# Designing a nanobody against a PTS EIIB type-4 domain-containing protein

The target is a PTS EIIB type-4 domain-containing protein from Bacillota.

Target sequence: MKNVFVRIDDRLLHGQVVVSWIPYLRAKEVVIADDEYANDEFISELIKSSGPEGVIVHVKTIDETAAYLSDDNQNKILVLLRSIEGIKKLIKKTKISSINIGGVGAAQGRKRYYNSIHLSDDELNILNDIANDNIYVEIRILPKDKAIIIKGN

Starting nanobody, numbered sequentially rather than by an antibody scheme: QVQLVESGGGLVQAGGSLRLSCAASGFTFGPYYMAWFRRAPGKEREFVAYINGDDGSTEYTDSVKGRFTISRDHAKNTVSLQMNSLRPEDTAVYYCAKAIYVDNPWRVYWGQGTRVTVSA

Folding the sequences together gives this model.
């Protein structure tokens, strides 16, 4: 089976991910799954250059990510998406069994759901639909935190 | 609003040198990077070099390492590309770019380009 951990974080690859999640998972690869950034030559170059030593950072479209994850990989892979809409697209194209919600900040139309995690009604409905399809959905900002599980409805 | 204007392009013989300059208008706060990209005839635009606007750290594509130097002048709000030991394959339109992080994800601004022709 895949050594794949999928996280939604609206800041993608940032200090908290670098110092906590990458070591915790023993990740050797990070895939930034984002259609906008993968198609931007400058932003993708900056992101690829930003990982810690010993970790390969890729920037791929959602479709390219699904194809990459379909191969049998020897490495532990952290997949980062900016948005709940992005994860909806990814799970249609590849088998994902669990999703971590780690960063979804305040924005118009969102309500505080737990700690710093803010969700719109539509976003919560999407997460409930994903959980109803027997995908494990957790809110957990840091590896040491207790998970808040979205069970569905 | 950020606008970028490149200058310094032209015709130069192989082995020669050329210095490109990019003037940025518009003021931004926060982390930023400036870069040079190039597009050779019939090819996709490719990364050449970037510089971190805060700490001055740089990155270069392999084919230009040791020949090109990116630098910035905070006071003049400019970025430059010193190109030495030029080769015919360096012939391209060179674009300046600025990337800033704002409320939304990164925003990228592009100049219109300056043409560099390296003759044999």
């Amino acid at each position: 089976m895949k050594n794949v951990f999928v996280r939604i974080d609206d800041r993608l690859l940032h200090g908290q991910v670098v110092v906590s999640w990458i070591p915790y998972l023993r990740a050797k690869e990070v895939v930034i799954a984002d259609d906008e950034y993968a198609n931007d030559e400058f932003i993708s170059e900056l992101i690829k250059s930003s990982g810690p030593e010993g970790v390969i950072v890729h920037v791929k479209t959602i479709d390219e990510t699904a194809a990459y994850l379909s191969d049998d990989n020897q490495n532990k892979i952290l997949v980062l998406l900016r948005s709940i809409e992005g994860i909806k697209k990814l799970i249609k194209k590849t088998k994902i069994s669990s999703i971590n919600i780690g960063g979804v900040g305040a924005a118009q139309g969102r309500k505080r759901y737990y700690n710093s995690i803010h969700l719109s009604d539509d976003e919560l409905n999407i997460l409930n639909d994903i959980a109803n399809d027997n995908i494990y959905v957790e809110i957990r900002i840091l590896p040491k935190d207790k998970a808040i599980i979205i069970k569905g409805n | 609003q950020v606008q970028l204007v490149e200058s310094g392009g032209g015709l130069v013989q192989a082995g020669g040198s050329l210095r490109l300059s990019c003037a940025a208008s518009g003021f931004t706060f926060g982390p930023y990077y400036m870069a040079w990209f190039r597009r050779a005839p019939g090819k996709e635009r490719e990364f050449v070099a970037y510089i971190n606007g805060d700490d001055g750290s740089t990155e270069y594509t392999d084919s230009v390492k040791g020949r090109f130097t990116i630098s910035r002048d905070h006071a003049k709000n400019t970025v430059s590309l010193q190109m030495n030991s030029l080769r015919p394959e360096d012939t391209a339109v060179y674009y300046c770019a600025k990337a800033i992080y704002v409320d939304n994800p990164w925003r990228v601004y592009w100049g219109q380009g300056t043409r560099v022709t390296v003759s044999a």

Every structure and every effect on binding described here is computed, not measured.

## CDR3 and CDR1 against the target's helices

The substitution P105R is predicted to stabilize the complex, and this variant becomes the current lead. The proline, in CDR3, only grazes target E36, Y37 and R82, whereas the longer, positively charged arginine forms a salt bridge with E36. It also comes near the like charge of target R82, but the attraction appears to outweigh that repulsion.

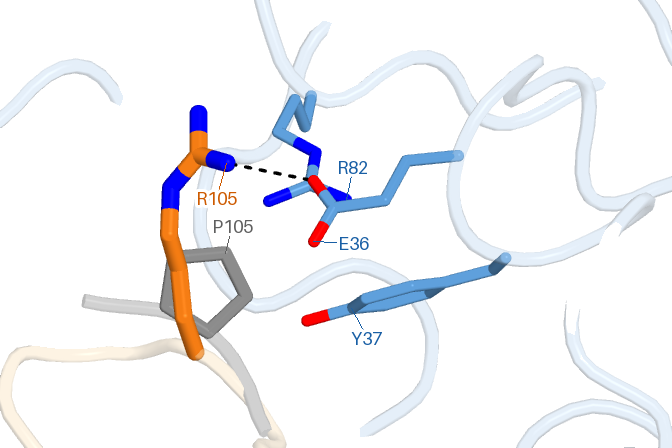
P105R, with the old side chain in gray, the new one in orange, and target E36, Y37 and R82 in blue. These views use one predicted model apiece and draw its polar contacts as dashes; the text goes by what most predictions agree on, which may be fewer bonds.

Y33D, in CDR1, is expected to hurt badly. The tyrosine ring rests against target F42 and L46, and with aspartate there the model cannot place the nanobody reliably. A short, charged side chain is probably a poor cover for these hydrophobic residues.

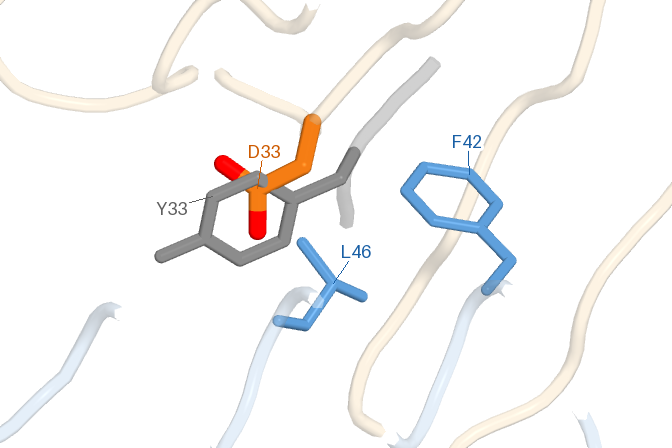
Y33D beside target F42 and L46.

The CDR3 pair A97D+R105Q is predicted to destabilize the complex. Aspartate keeps the alanine's contact with target F42 but sets a charge against a nonpolar ring. Glutamine gives up the salt bridge to target E36, and the nanobody's W110 loses its contact with F42. Either substitution could be responsible, and neither is kept.

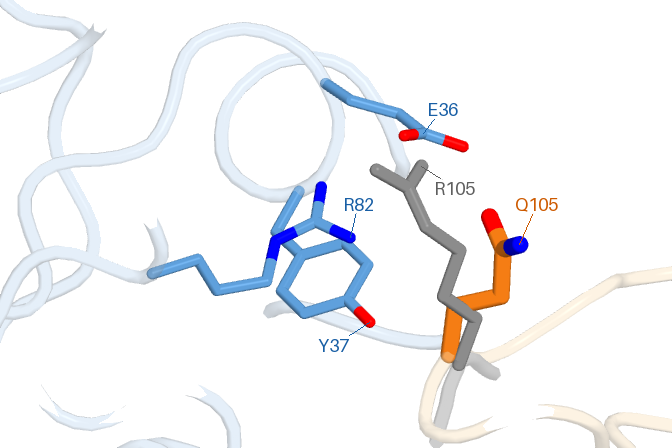
R105Q with target E36, Y37 and R82.

With V108M, the nanobody is far less likely to bind, by the model. This CDR3 valine fits against target F42 and I43, while the methionine variant has no dependable placement. Both side chains are hydrophobic, so the trouble may be too little room for the longer one.

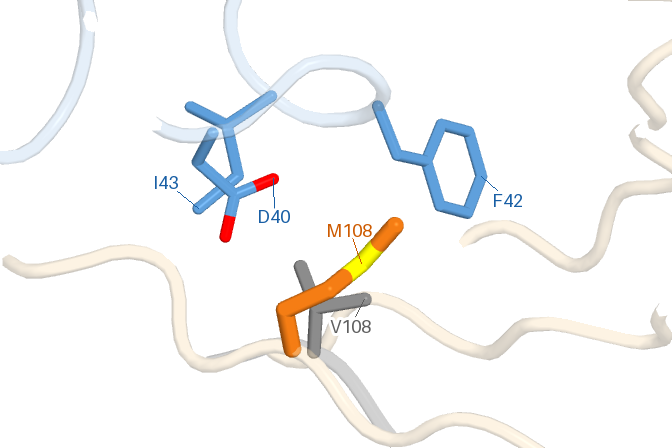
V108M near target D40, F42 and I43.

Y101H+V108Y, both in CDR3, is predicted to be very damaging, and leaves the bound arrangement uncertain. In the current lead, Y101 only brushes target R11, while V108 sits against target F42 and I43. Crowding by a bulky tyrosine at 108 would agree with the methionine result, though the histidine may contribute.

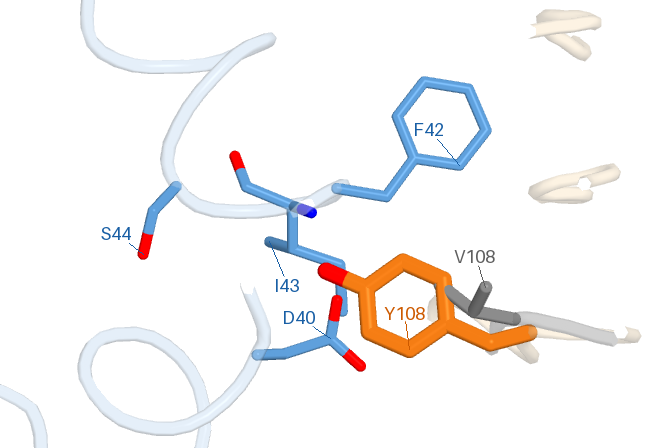
V108Y, overlaid on the earlier design's pose, with target D40, F42, I43 and S44.

Y33S+W106K is predicted to destabilize the complex greatly. It removes the CDR1 tyrosine that covers target F42 and L46, along with the CDR3 tryptophan that lies against target Y37 and I43 and makes a backbone hydrogen bond to Y37. No trustworthy complex emerges. The lost aromatic surface is a plausible cause, but this variant cannot divide the blame between the positions.

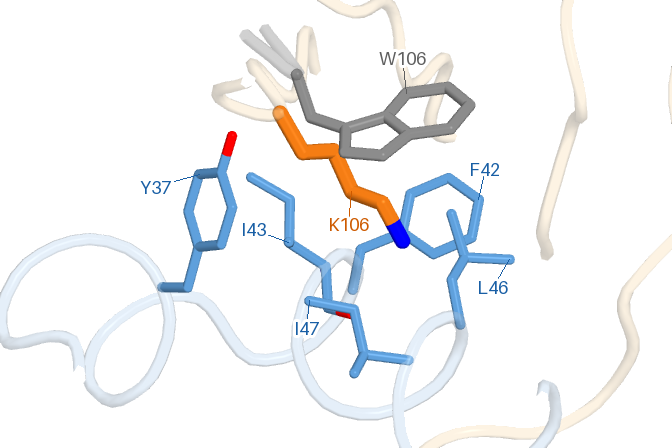
W106K, overlaid on the earlier design's pose, with target Y37, F42, I43, L46 and I47.

## CDR3 beside target E36 and Y37

R105I is expected to hurt. Isoleucine cannot pair with target E36 as arginine does, and it only skims target Y37. The neighboring W106 of the nanobody gains a contact with target L46, apparently too little to compensate. This single substitution supports the idea that position 105 benefits from its positive charge.

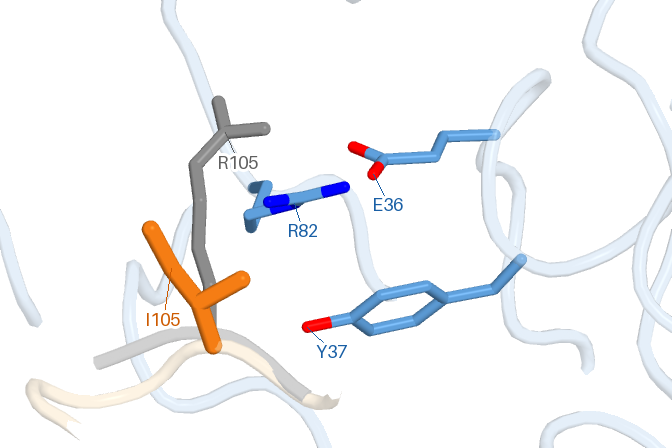
R105I next to target E36, Y37 and R82.

On its own, W106K is predicted to be highly damaging. The tryptophan's contacts with target Y37 and I43 give way to a complex the model cannot settle on, even with the nanobody's Y33 intact. Lysine is long, but its flexible, charged chain is presumably no substitute for a broad, flat ring.

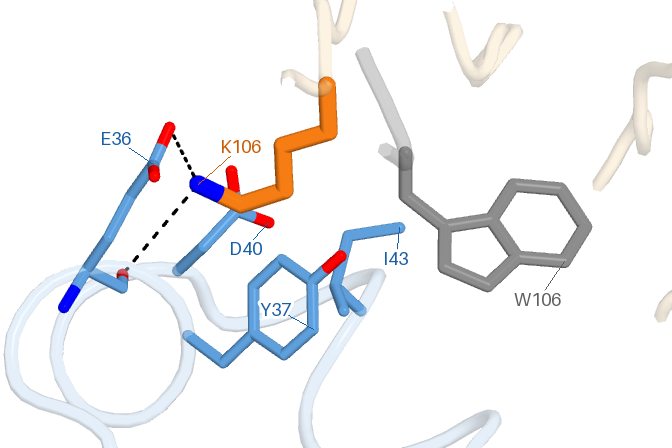
W106K among target E36, Y37, D40 and I43.

## CDR1, CDR2 and their CDR3 neighbors

A35L makes binding much less likely, by the model. This CDR1 alanine touches target F42, as do the nanobody's Y33, F37, Y50, A97 and A99. With leucine, no reliable arrangement is found. The alanine probably helps form a pocket for the F42 ring, and a larger side chain would take up the space the ring needs.

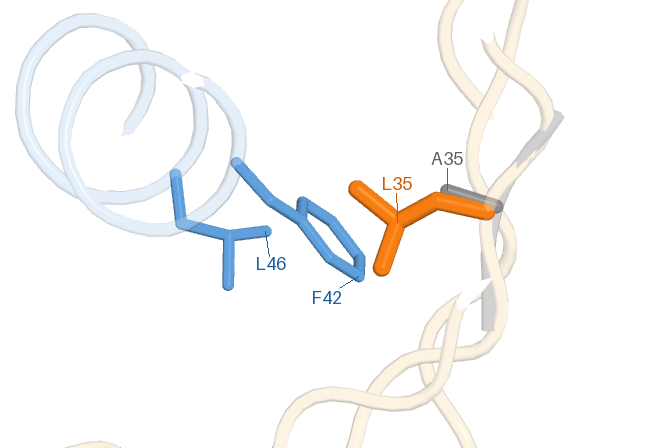
A35L, overlaid on the earlier design's pose, with target F42 and L46.

P31N+R105P is predicted to be damaging. Position 31, in CDR1, has no consistent contact with the target as either residue. Proline, restored at 105, leans on target Y37, and the nanobody's W106 picks up target L46, but the salt bridge to target E36 is gone. That loss is the likelier cause, since arginine has already outperformed proline here as a single substitution.

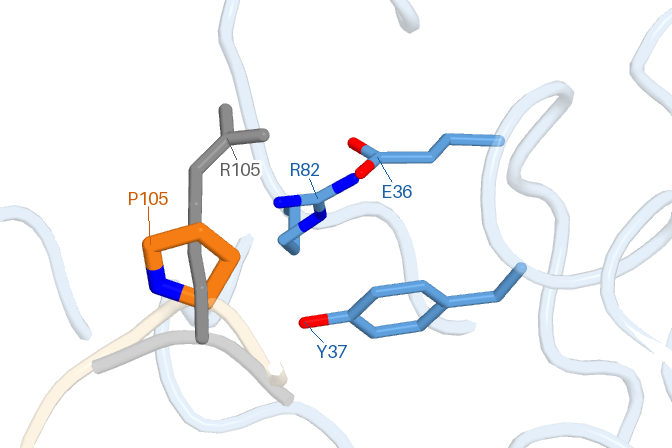
R105P alongside target E36, Y37 and R82.

F29S+N52D is predicted to be tolerated, with essentially no change. These positions, in CDR1 and CDR2 respectively, make no lasting contact with the target before or after, which may explain the indifference. The nanobody's W110 loses its contact with target F42 at no evident net cost. The current lead still carries only P105R.

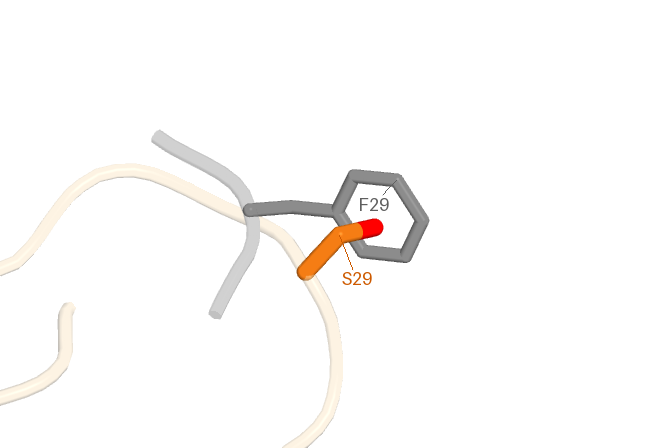
F29S, with no target residue near enough to draw.

## CDR3 along target Y37 to I43

R105Q+W106S is expected to hurt severely. Glutamine forfeits the salt bridge to target E36. Serine still touches target I43 but loses the tryptophan's packing and backbone hydrogen bond with target Y37. The nanobody's N104 gains a backbone hydrogen bond to Y37, which does not rescue the variant. Both substitutions plausibly contribute.

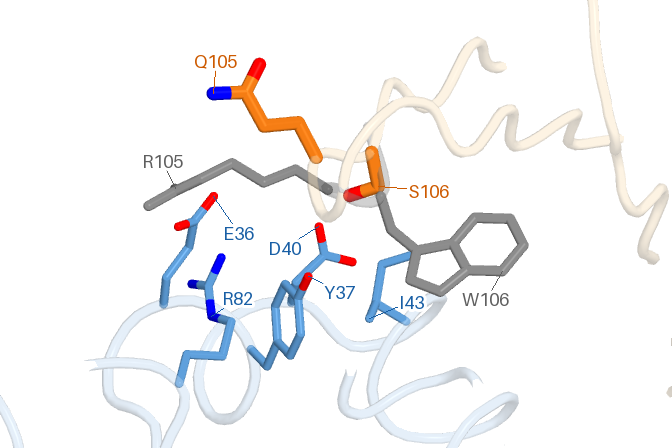
W106S and R105Q with target E36, Y37, D40, I43 and R82.

For A97M+W106F, the prediction is strong destabilization. In the current lead, A97 meets target F42 and W106 meets target Y37 and I43; the variant's placement is too uncertain to show new contacts. Methionine may crowd F42, or phenylalanine may cover less than tryptophan does. Whether phenylalanine alone would serve at 106 remains open.

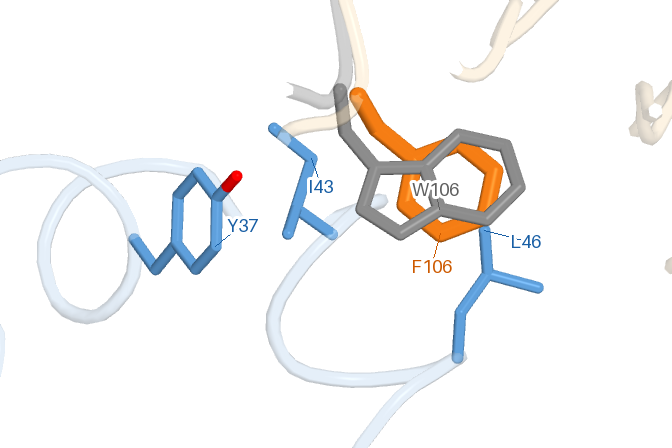
W106F, overlaid on the earlier design's pose, with target Y37, I43 and L46.

P31D+V108S is predicted to be highly advantageous, and both substitutions join P105R in the current lead. Where valine contacts target F42 and I43, serine keeps I43 and adds a hydrogen bond to target D40. A small side chain with a hydroxyl seems well suited to this spot beside an acidic residue, where variants with larger ones fare poorly. The nanobody's N104 also settles against target R11. Position 31 makes no steady contact before or after, so serine offers the more visible explanation. Neither substitution is tested alone, however, and aspartate could act through loop shape or overall charge.

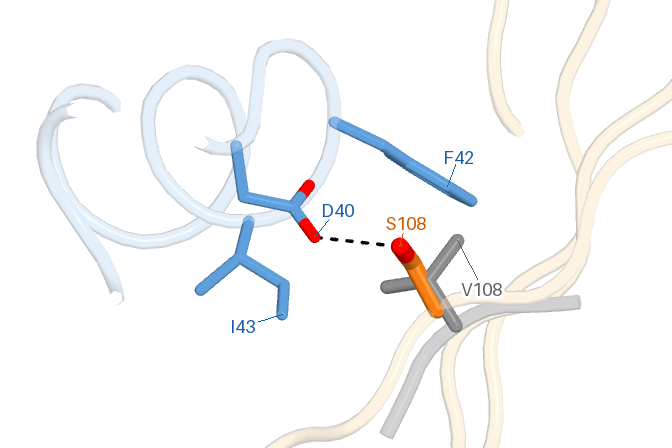
V108S facing target D40, F42 and I43.

K98V+N104P, both in CDR3, leaves the nanobody about as likely to bind as the current lead, by the model, and is not carried forward. Position 98 only grazes target F42 as either lysine or valine. Proline at 104 trades the asparagine's packing against target R11 for glancing contacts with target D10, R11, Y37 and R82. This suggests that close packing on R11 is dispensable.

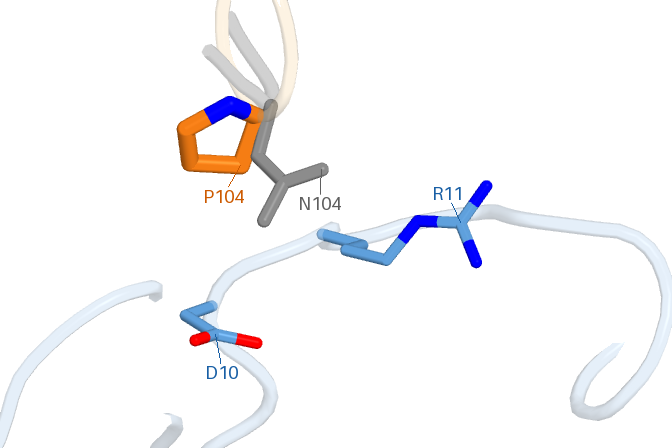
N104P near target D10 and R11.

W106S is predicted to destabilize the complex severely, so the tryptophan stays. Its ring lies against target Y37 and I43, and with serine the model finds no convincing way to seat the nanobody. The nanobody's R105 is retained this time, so losing the tryptophan is enough by itself. As with lysine, the missing aromatic surface is the probable reason.

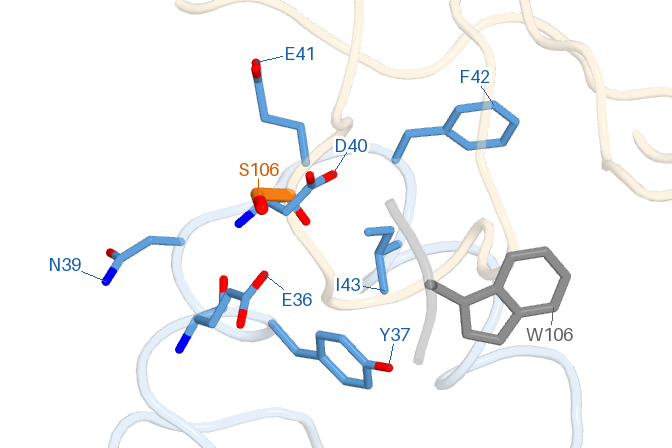
W106S, overlaid on the earlier design's pose, with target residues including Y37, D40, F42 and I43.

## The interface as a whole

The best design is P31D+P105R+V108S. It is predicted to bind far better than the starting nanobody, and its interface is modelled with confidence.

Final sequence: QVQLVESGGGLVQAGGSLRLSCAASGFTFGDYYMAWFRRAPGKEREFVAYINGDDGSTEYTDSVKGRFTISRDHAKNTVSLQMNSLRPEDTAVYYCAKAIYVDNRWRSYWGQGTRVTVSA

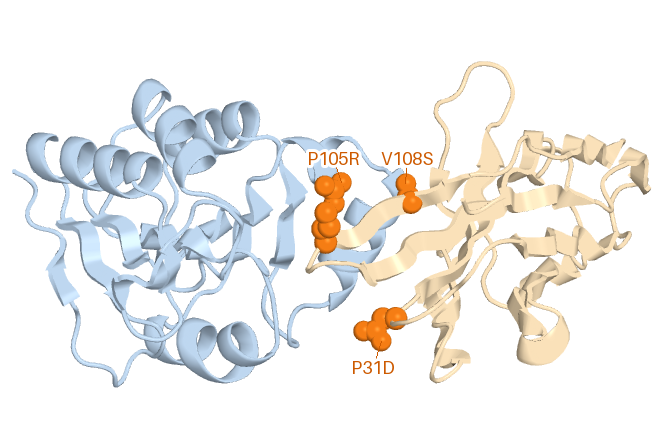
The final complex, with the target in pale blue, the nanobody in pale orange, and the side chains that differ from the start as orange spheres.

The predictions favor a binder that surrounds the target's hydrophobic F42, I43 and L46 with aromatic rings while leaving room for F42. On the nanobody, that means tyrosine at 33, tryptophan at 106 (which also covers target Y37), and a small residue at 35 and probably at 97. The nanobody's F37, F47, Y50, A99 and W110 add packing, with Y50 hydrogen-bonding to target S49 and the nanobody's R45 pairing with target E41, although no variant tests these positions.

Around that core, the predictions favor polar partners for the target's acidic residues: arginine at 105 for E36 and, in a design that also carries D31, serine at 108 for D40. Nanobody positions 29, 52, 98 and 104 appear more forgiving, at least for the pairs tried. The changes to avoid, by the model, are removing the rings at 33 or 106, adding bulk at 35 or 108, and giving up the positive charge at 105.